Biochemist: The target is a DUF3906 domain-containing protein from Bacillaceae: MKKKKQYEVTFILNNGEIGHLIEASSLVRARDKIKKHFVDDLNSPVIAITDDLVIIKQNIQYFKVKEYDFFEE

The starting minibinder is: SPNVKDYKLEKGVTVRIEKVEDGYIATLKLFKEAGSPFTDEEVERLRRQAARKLKRFVKKQIPGTRVKIREPTWIRIPGIFLLELIAQVRPQ

Structure prediction before any mutation:
Amino acid sequence: MKKKKQYEVTFILNNGEIGHLIEASSLVRARDKIKKHFVDDLNSPVIAITDDLVIIKQNIQYFKVKEYDFFEE
Amino acid sequence: SPNVKDYKLEKGVTVRIEKVEDGYIATLKLFKEAGSPFTDEEVERLRRQAARKLKRFVKKQIPGTRVKIREPTWIRIPGIFLLELIAQVRPQ
Repeated sequence: MKKKKQYEVTFILNNGEIGHLIEASSLVRARDKIKKHFVDDLNSPVIAITDDLVIIKQNIQYFKVKEYDFFEE
Repeated sequence: SPNVKDYKLEKGVTVRIEKVEDGYIATLKLFKEAGSPFTDEEVERLRRQAARKLKRFVKKQIPGTRVKIREPTWIRIPGIFLLELIAQVRPQ
């Protein structure tokens, strides 16, 4: 497995946005991790991002993924 | 609880330090309110400053520790910015 990097996922919502940091070996791998939230339960109206943060799928317009290195000071 | 301590660092910024089996978990919560939407630059600045404040504060409260910040989450809606940082704190 290649060295893991940090990626920021930004969910663009109807009236706001939520940023969330994940680890993955590549941009494509990070994107695929997020896509699994949508496909693991197609009938679920929500995605649990963390233990205490849940997003309603209907409110997500799209998401973006970029490599994140600001916390590695 | 003797294993949990709460601190207010400044207006809208709190830290909770919890003793766990192999060190500590430190959680910073930040809430900011403004009369206009937060810009991308302001969000990035607040996130970096929060991480620096958390690391500095933990090192002051528990000297001789290594601090690793994990899984930051933030929420931006018009005029409101919320941030939670979680740090894993271990002896060096």

Structural biologist: All structures and binding outcomes here are computed predictions, not measurements.

Biochemist: Binder R47 forms a salt bridge with target E8, and both hydrogen-bonds to and rests against target Y68. Binder E44 has no steady partner. Should we expect E44D/R47P to improve the binder?

Structural biologist: No, expect a decline. No reliable bound arrangement emerges, so contacts cannot explain it. Proline may disrupt the binder's helix, besides removing a positive charge.

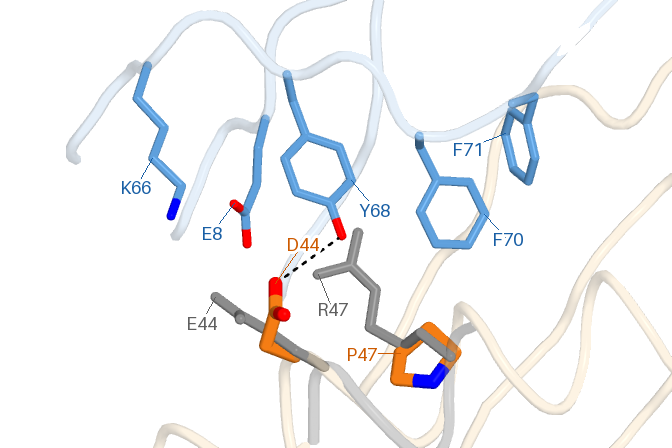
E44D/R47P near target E8, Y68 and F70, with old side chains gray, new ones orange and target residues blue. The close-ups each come from a single predicted structure, whose polar contacts are dashed; the text counts only contacts that most of the models share.

Biochemist: Does R47K/P72M leave binding unchanged? Binder P72 pairs its backbone with target L21 and touches target L21 and F71.

Structural biologist: No, predicted binding rises sharply, and this becomes the parent sequence. Lysine keeps the salt bridge and packing but loses the hydrogen bond to target Y68. Methionine keeps proline's contacts and also reaches Y68, while binder T73 gains a hydrogen bond to target H20. A flexible hydrophobic residue probably suits this strand better than proline, though neither mutation is tested alone.

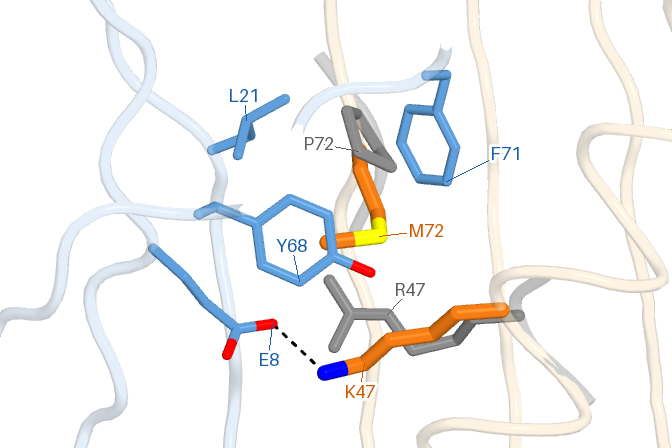
R47K/P72M beside target E8, L21, Y68 and F71.

Biochemist: Binder W74 hydrogen-bonds to target E8, lies against target E8, T10, E17 and G19, and pairs backbones with G19. Should I expect M72I/W74V, replacing it and the methionine, to boost binding?

Structural biologist: No, expect a large decline. Both backbone pairings survive, but valine loses tryptophan's other contacts, and isoleucine trades target Y68 and F71 for F70. Strand pairing alone seems insufficient.

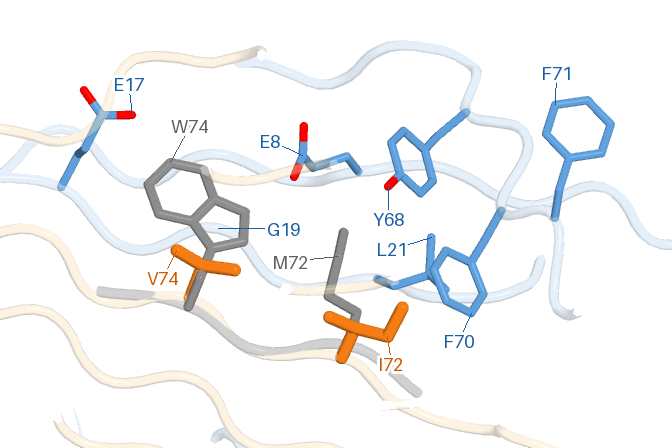
M72I/W74V near target E8, G19, L21 and F70.

Biochemist: At those same positions, does binding go down with M72Y/W74L?

Structural biologist: Yes, predicted binding falls steeply. Tyrosine hydrogen-bonds to target E8 and packs broadly, but loses the backbone pairing with target L21. Leucine only grazes the target, probably leaving tryptophan's patch poorly covered.

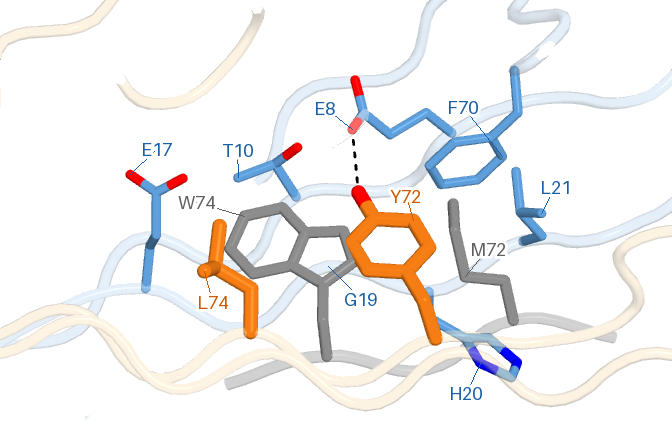
M72Y/W74L beside target E8, G19, H20 and L21.

Biochemist: Binder R66 forms a salt bridge with target E73, and binder I75 touches target I18. How does R66F/I75V affect the bound state?

Structural biologist: It is predicted to be stabilised, and both mutations enter the parent sequence. Phenylalanine has no steady partner and valine still touches target I18, so the contacts don't explain the gain.

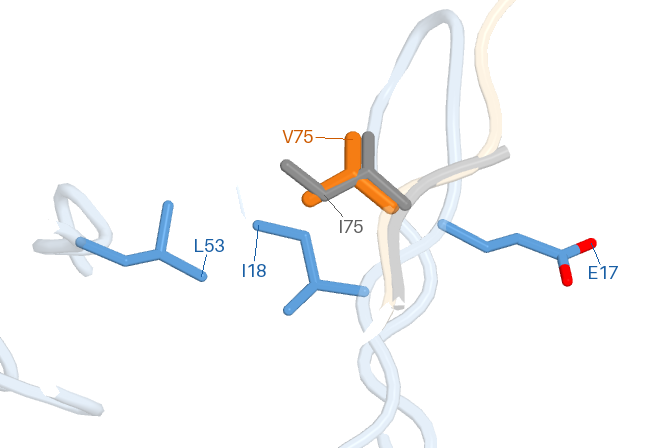
I75V near target E17, I18 and L53.

Biochemist: Is R70L/W74T worth pursuing? It replaces the tryptophan and binder R70, which forms a salt bridge with target E23.

Structural biologist: No, it is predicted to bind far worse. Leucine merely brushes target Q6 and L21, and threonine hydrogen-bonds only to the backbone of target G19. Losing either the charge pair or the broad ring could contribute.

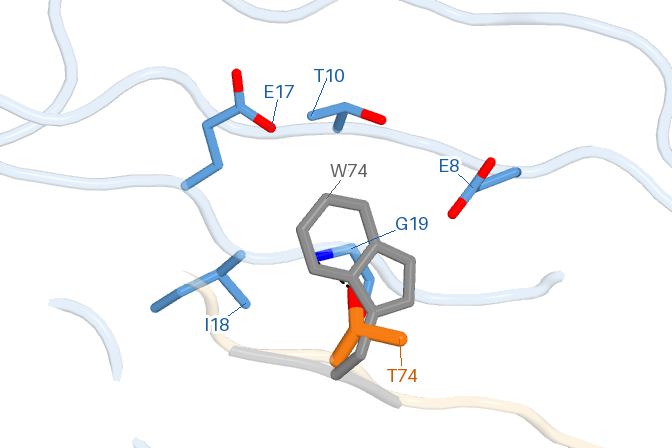
W74T beside target E8, T10, E17 and G19.

Biochemist: Binder I69 touches target F70, and its backbone hydrogen-bonds to target Q6. If we change it with the tryptophan, in I69M/W74L, should we expect improvement?

Structural biologist: No, expect a decline. Methionine adds target F71, but leucine holds only target G19, and binder M72 loses its packing against target L21 and Y68. The added contact apparently cannot offset those losses.

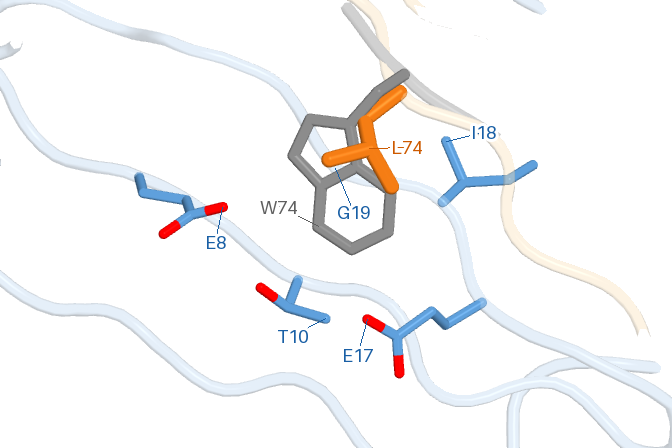
W74L near target E8, T10, E17 and G19.

Biochemist: Binder K55 rests against target F71, and binder L85 against target F70. Does K55E/L85Y leave binding unchanged?

Structural biologist: Yes, predicted binding is about the same, so the parent sequence stays. Both replacements keep those partners, although binder T73 loses its hydrogen bond. These contacts seem to tolerate varied chemistry.

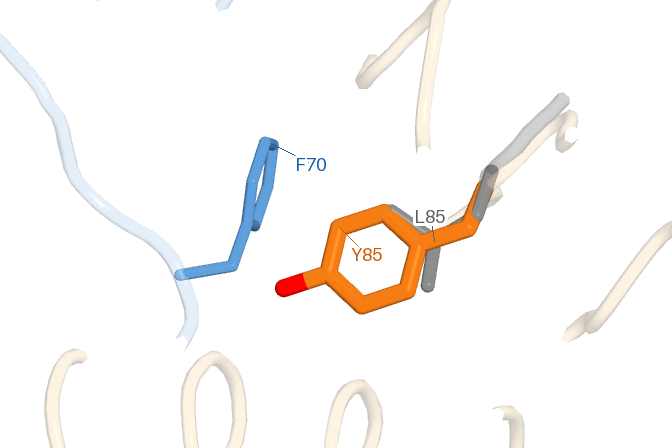
L85Y beside target F70.

Biochemist: Should I expect K47A/W74F to boost binding? Both old side chains engage target E8.

Structural biologist: No, expect a large decline. Alanine touches target F70 instead, and phenylalanine keeps only target G19. Neither side chain can donate a hydrogen bond to E8, which may be why keeping an aromatic ring doesn't rescue this candidate.

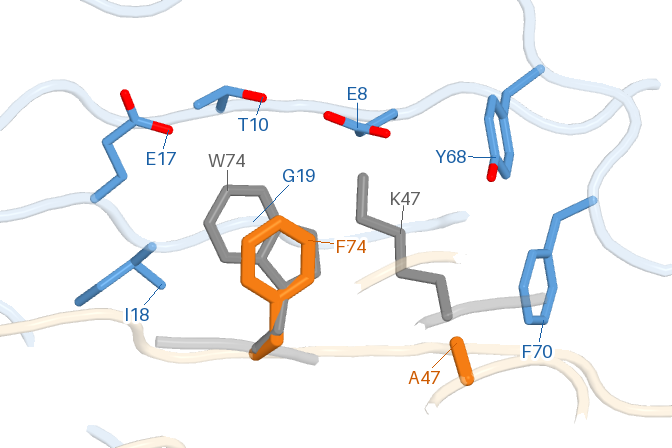
K47A/W74F near target E8, G19, Y68 and F70.

Biochemist: In the parent sequence, binder E44 touches and hydrogen-bonds to target Y68. Does binding drop with E44F/W74S, which also replaces the tryptophan?

Structural biologist: Yes, a large drop is predicted. Phenylalanine finds no lasting contact, and serine bonds only to the backbone of target G19. Serine is probably too small to cover tryptophan's patch, though losing the Y68 contact may matter too.

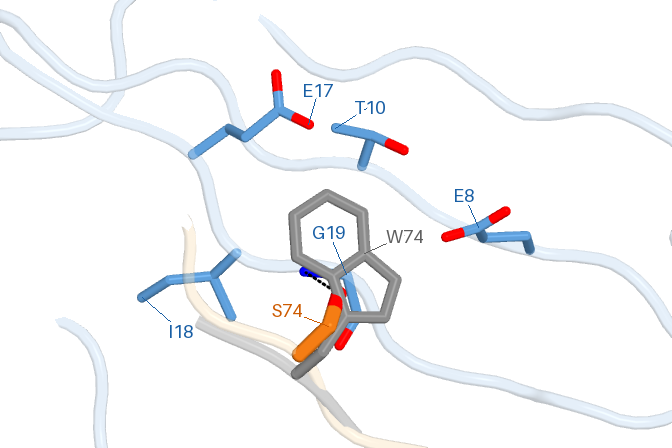
W74S beside target E8, T10, E17 and G19.

Biochemist: Binder K55 touches target F71, and binder V75 touches target I18. How would you characterise the impact of K55V/V75I?

Structural biologist: The modelled bound state is stabilised, making this the parent sequence. Valine only skims target F71, and the restored isoleucine still meets target I18. The contacts offer no clear reason, especially as the opposite swap at binder position 75 also appears in an improved candidate.

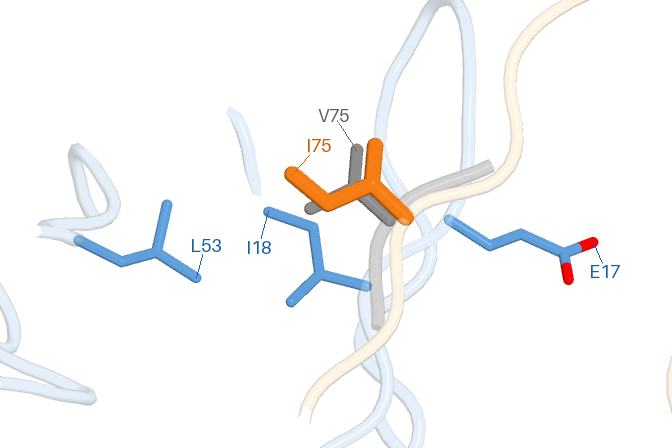
V75I near target E17, I18 and L53.

Biochemist: Binder E33 has no steady partner, and binder K68 just grazes target Q6. Is E33Q/K68E worth pursuing?

Structural biologist: Not for binding, which is predicted to stay about level, so neither is kept. Neither new residue steadily contacts the target, which probably makes these charge changes harmless.

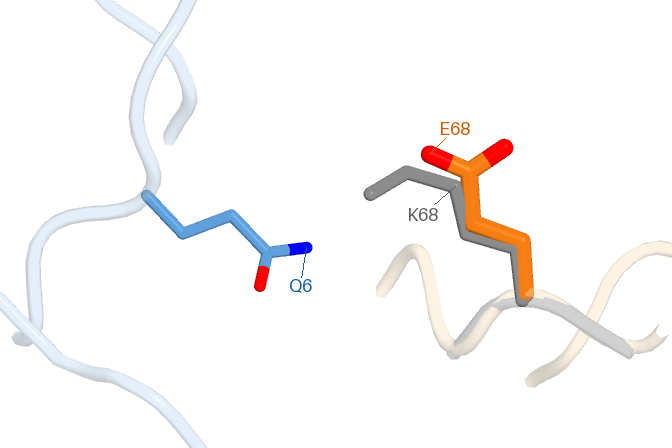
K68E near target Q6.

Biochemist: Binder R48 hydrogen-bonds to the backbone of target D69, F70 and E72, while binder A51 nestles against target F70 and F71. Should we expect improvement from R48V/A51Y?

Structural biologist: No, expect a decline. Valine makes no steady contact, and tyrosine keeps only target F70. Losing arginine's hydrogen bonds may loosen this target loop, and tyrosine may crowd it.

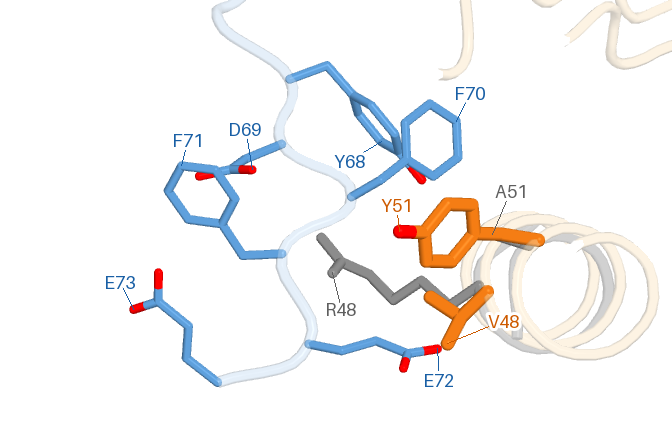
R48V/A51Y beside target D69, F70, F71 and E72.

Biochemist: Does A51W/T73Q leave binding unchanged? It replaces that alanine and binder T73, which hydrogen-bonds to target H20.

Structural biologist: No, computed binding goes down. Glutamine instead hydrogen-bonds to target T50 and D52 and touches target L53. Tryptophan retains alanine's partners, but binder R48 loses its bonds to the loop backbone, suggesting that the extra bulk shifts the loop.

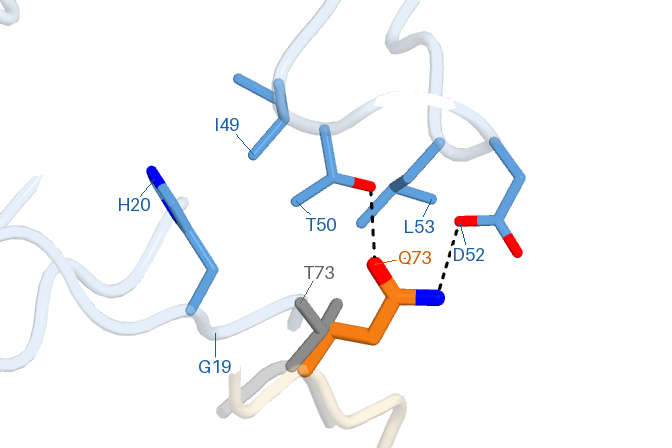
T73Q near target H20, T50, D52 and L53.

Biochemist: Binder R52 leans on target F71. Should I expect a boost from changing it and the same threonine, in R52Q/T73K?

Structural biologist: No, expect little change, and the parent sequence stays. Glutamine keeps target F71. Lysine exchanges target H20 for a salt bridge with target D52, a hydrogen bond to target T50 and contact with target L53. Gains and losses may roughly cancel.

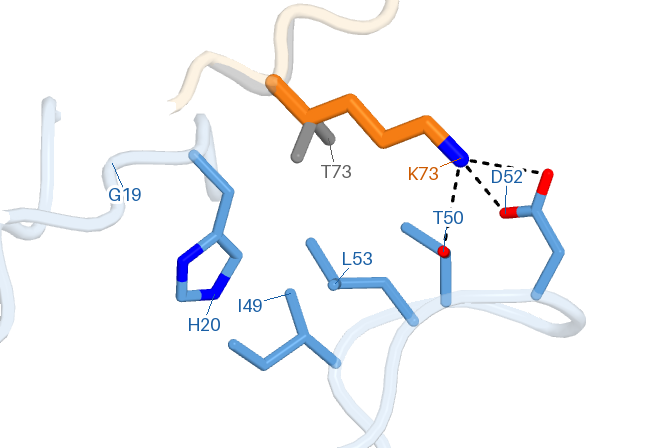
T73K beside target H20, T50, D52 and L53.

Biochemist: Binder I69 contacts target Q6 and F70, and binder I75 meets target I18. Does binding fall with I69L/I75R?

Structural biologist: Yes, it is predicted to fall. Leucine adds target F71 and arginine still touches target I18, but binder M72 loses contacts with target E8 and H20. A charge may suit the hydrophobic I18 poorly, though either mutation could be responsible.

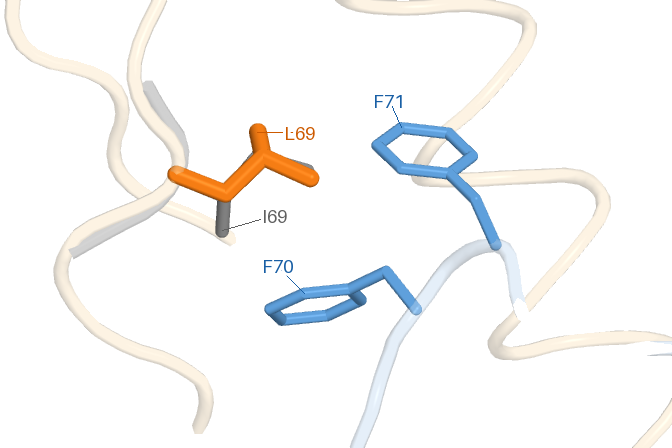
I69L near target F70 and F71.

Biochemist: Which candidate is best overall?

Structural biologist: The one carrying R47K/K55V/R66F/P72M, predicted to bind far better than the start, with a confidently modelled interface: SPNVKDYKLEKGVTVRIEKVEDGYIATLKLFKEAGSPFTDEEVERLKRQAARKLVRFVKKQIPGTFVKIREMTWIRIPGIFLLELIAQVRPQ

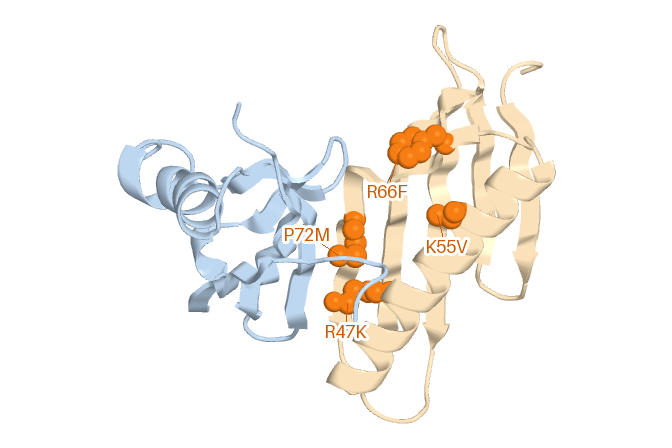
The final complex, with the target pale blue, the binder pale orange and side chains that differ from the start as orange spheres.

Biochemist: What does this target want from a binder?

Structural biologist: The predictions favor a binder strand whose positions 72, 74 and 76 pair with the backbone of target L21, G19 and E17. Tryptophan at 74 offers both a broad surface and a hydrogen bond to target E8. Every candidate replacing it fares worse, though always alongside another mutation. The favored strand also has flexible, hydrophobic M72, a branched hydrophobic residue at 75 against target I18, and arginines at 70 and 76 facing target E23 and E17.

On the binder's helix, they favor a positive residue at 47 for target E8, E44 bonding to target Y68, R48 holding the target's loop backbone, and a small residue at 51 against target F70 and F71. Binder I69 and L85 add hydrophobic cover for F70. The predictions argue against proline in the helix, bulk at 51, smaller side chains at 74 and arginine at 75.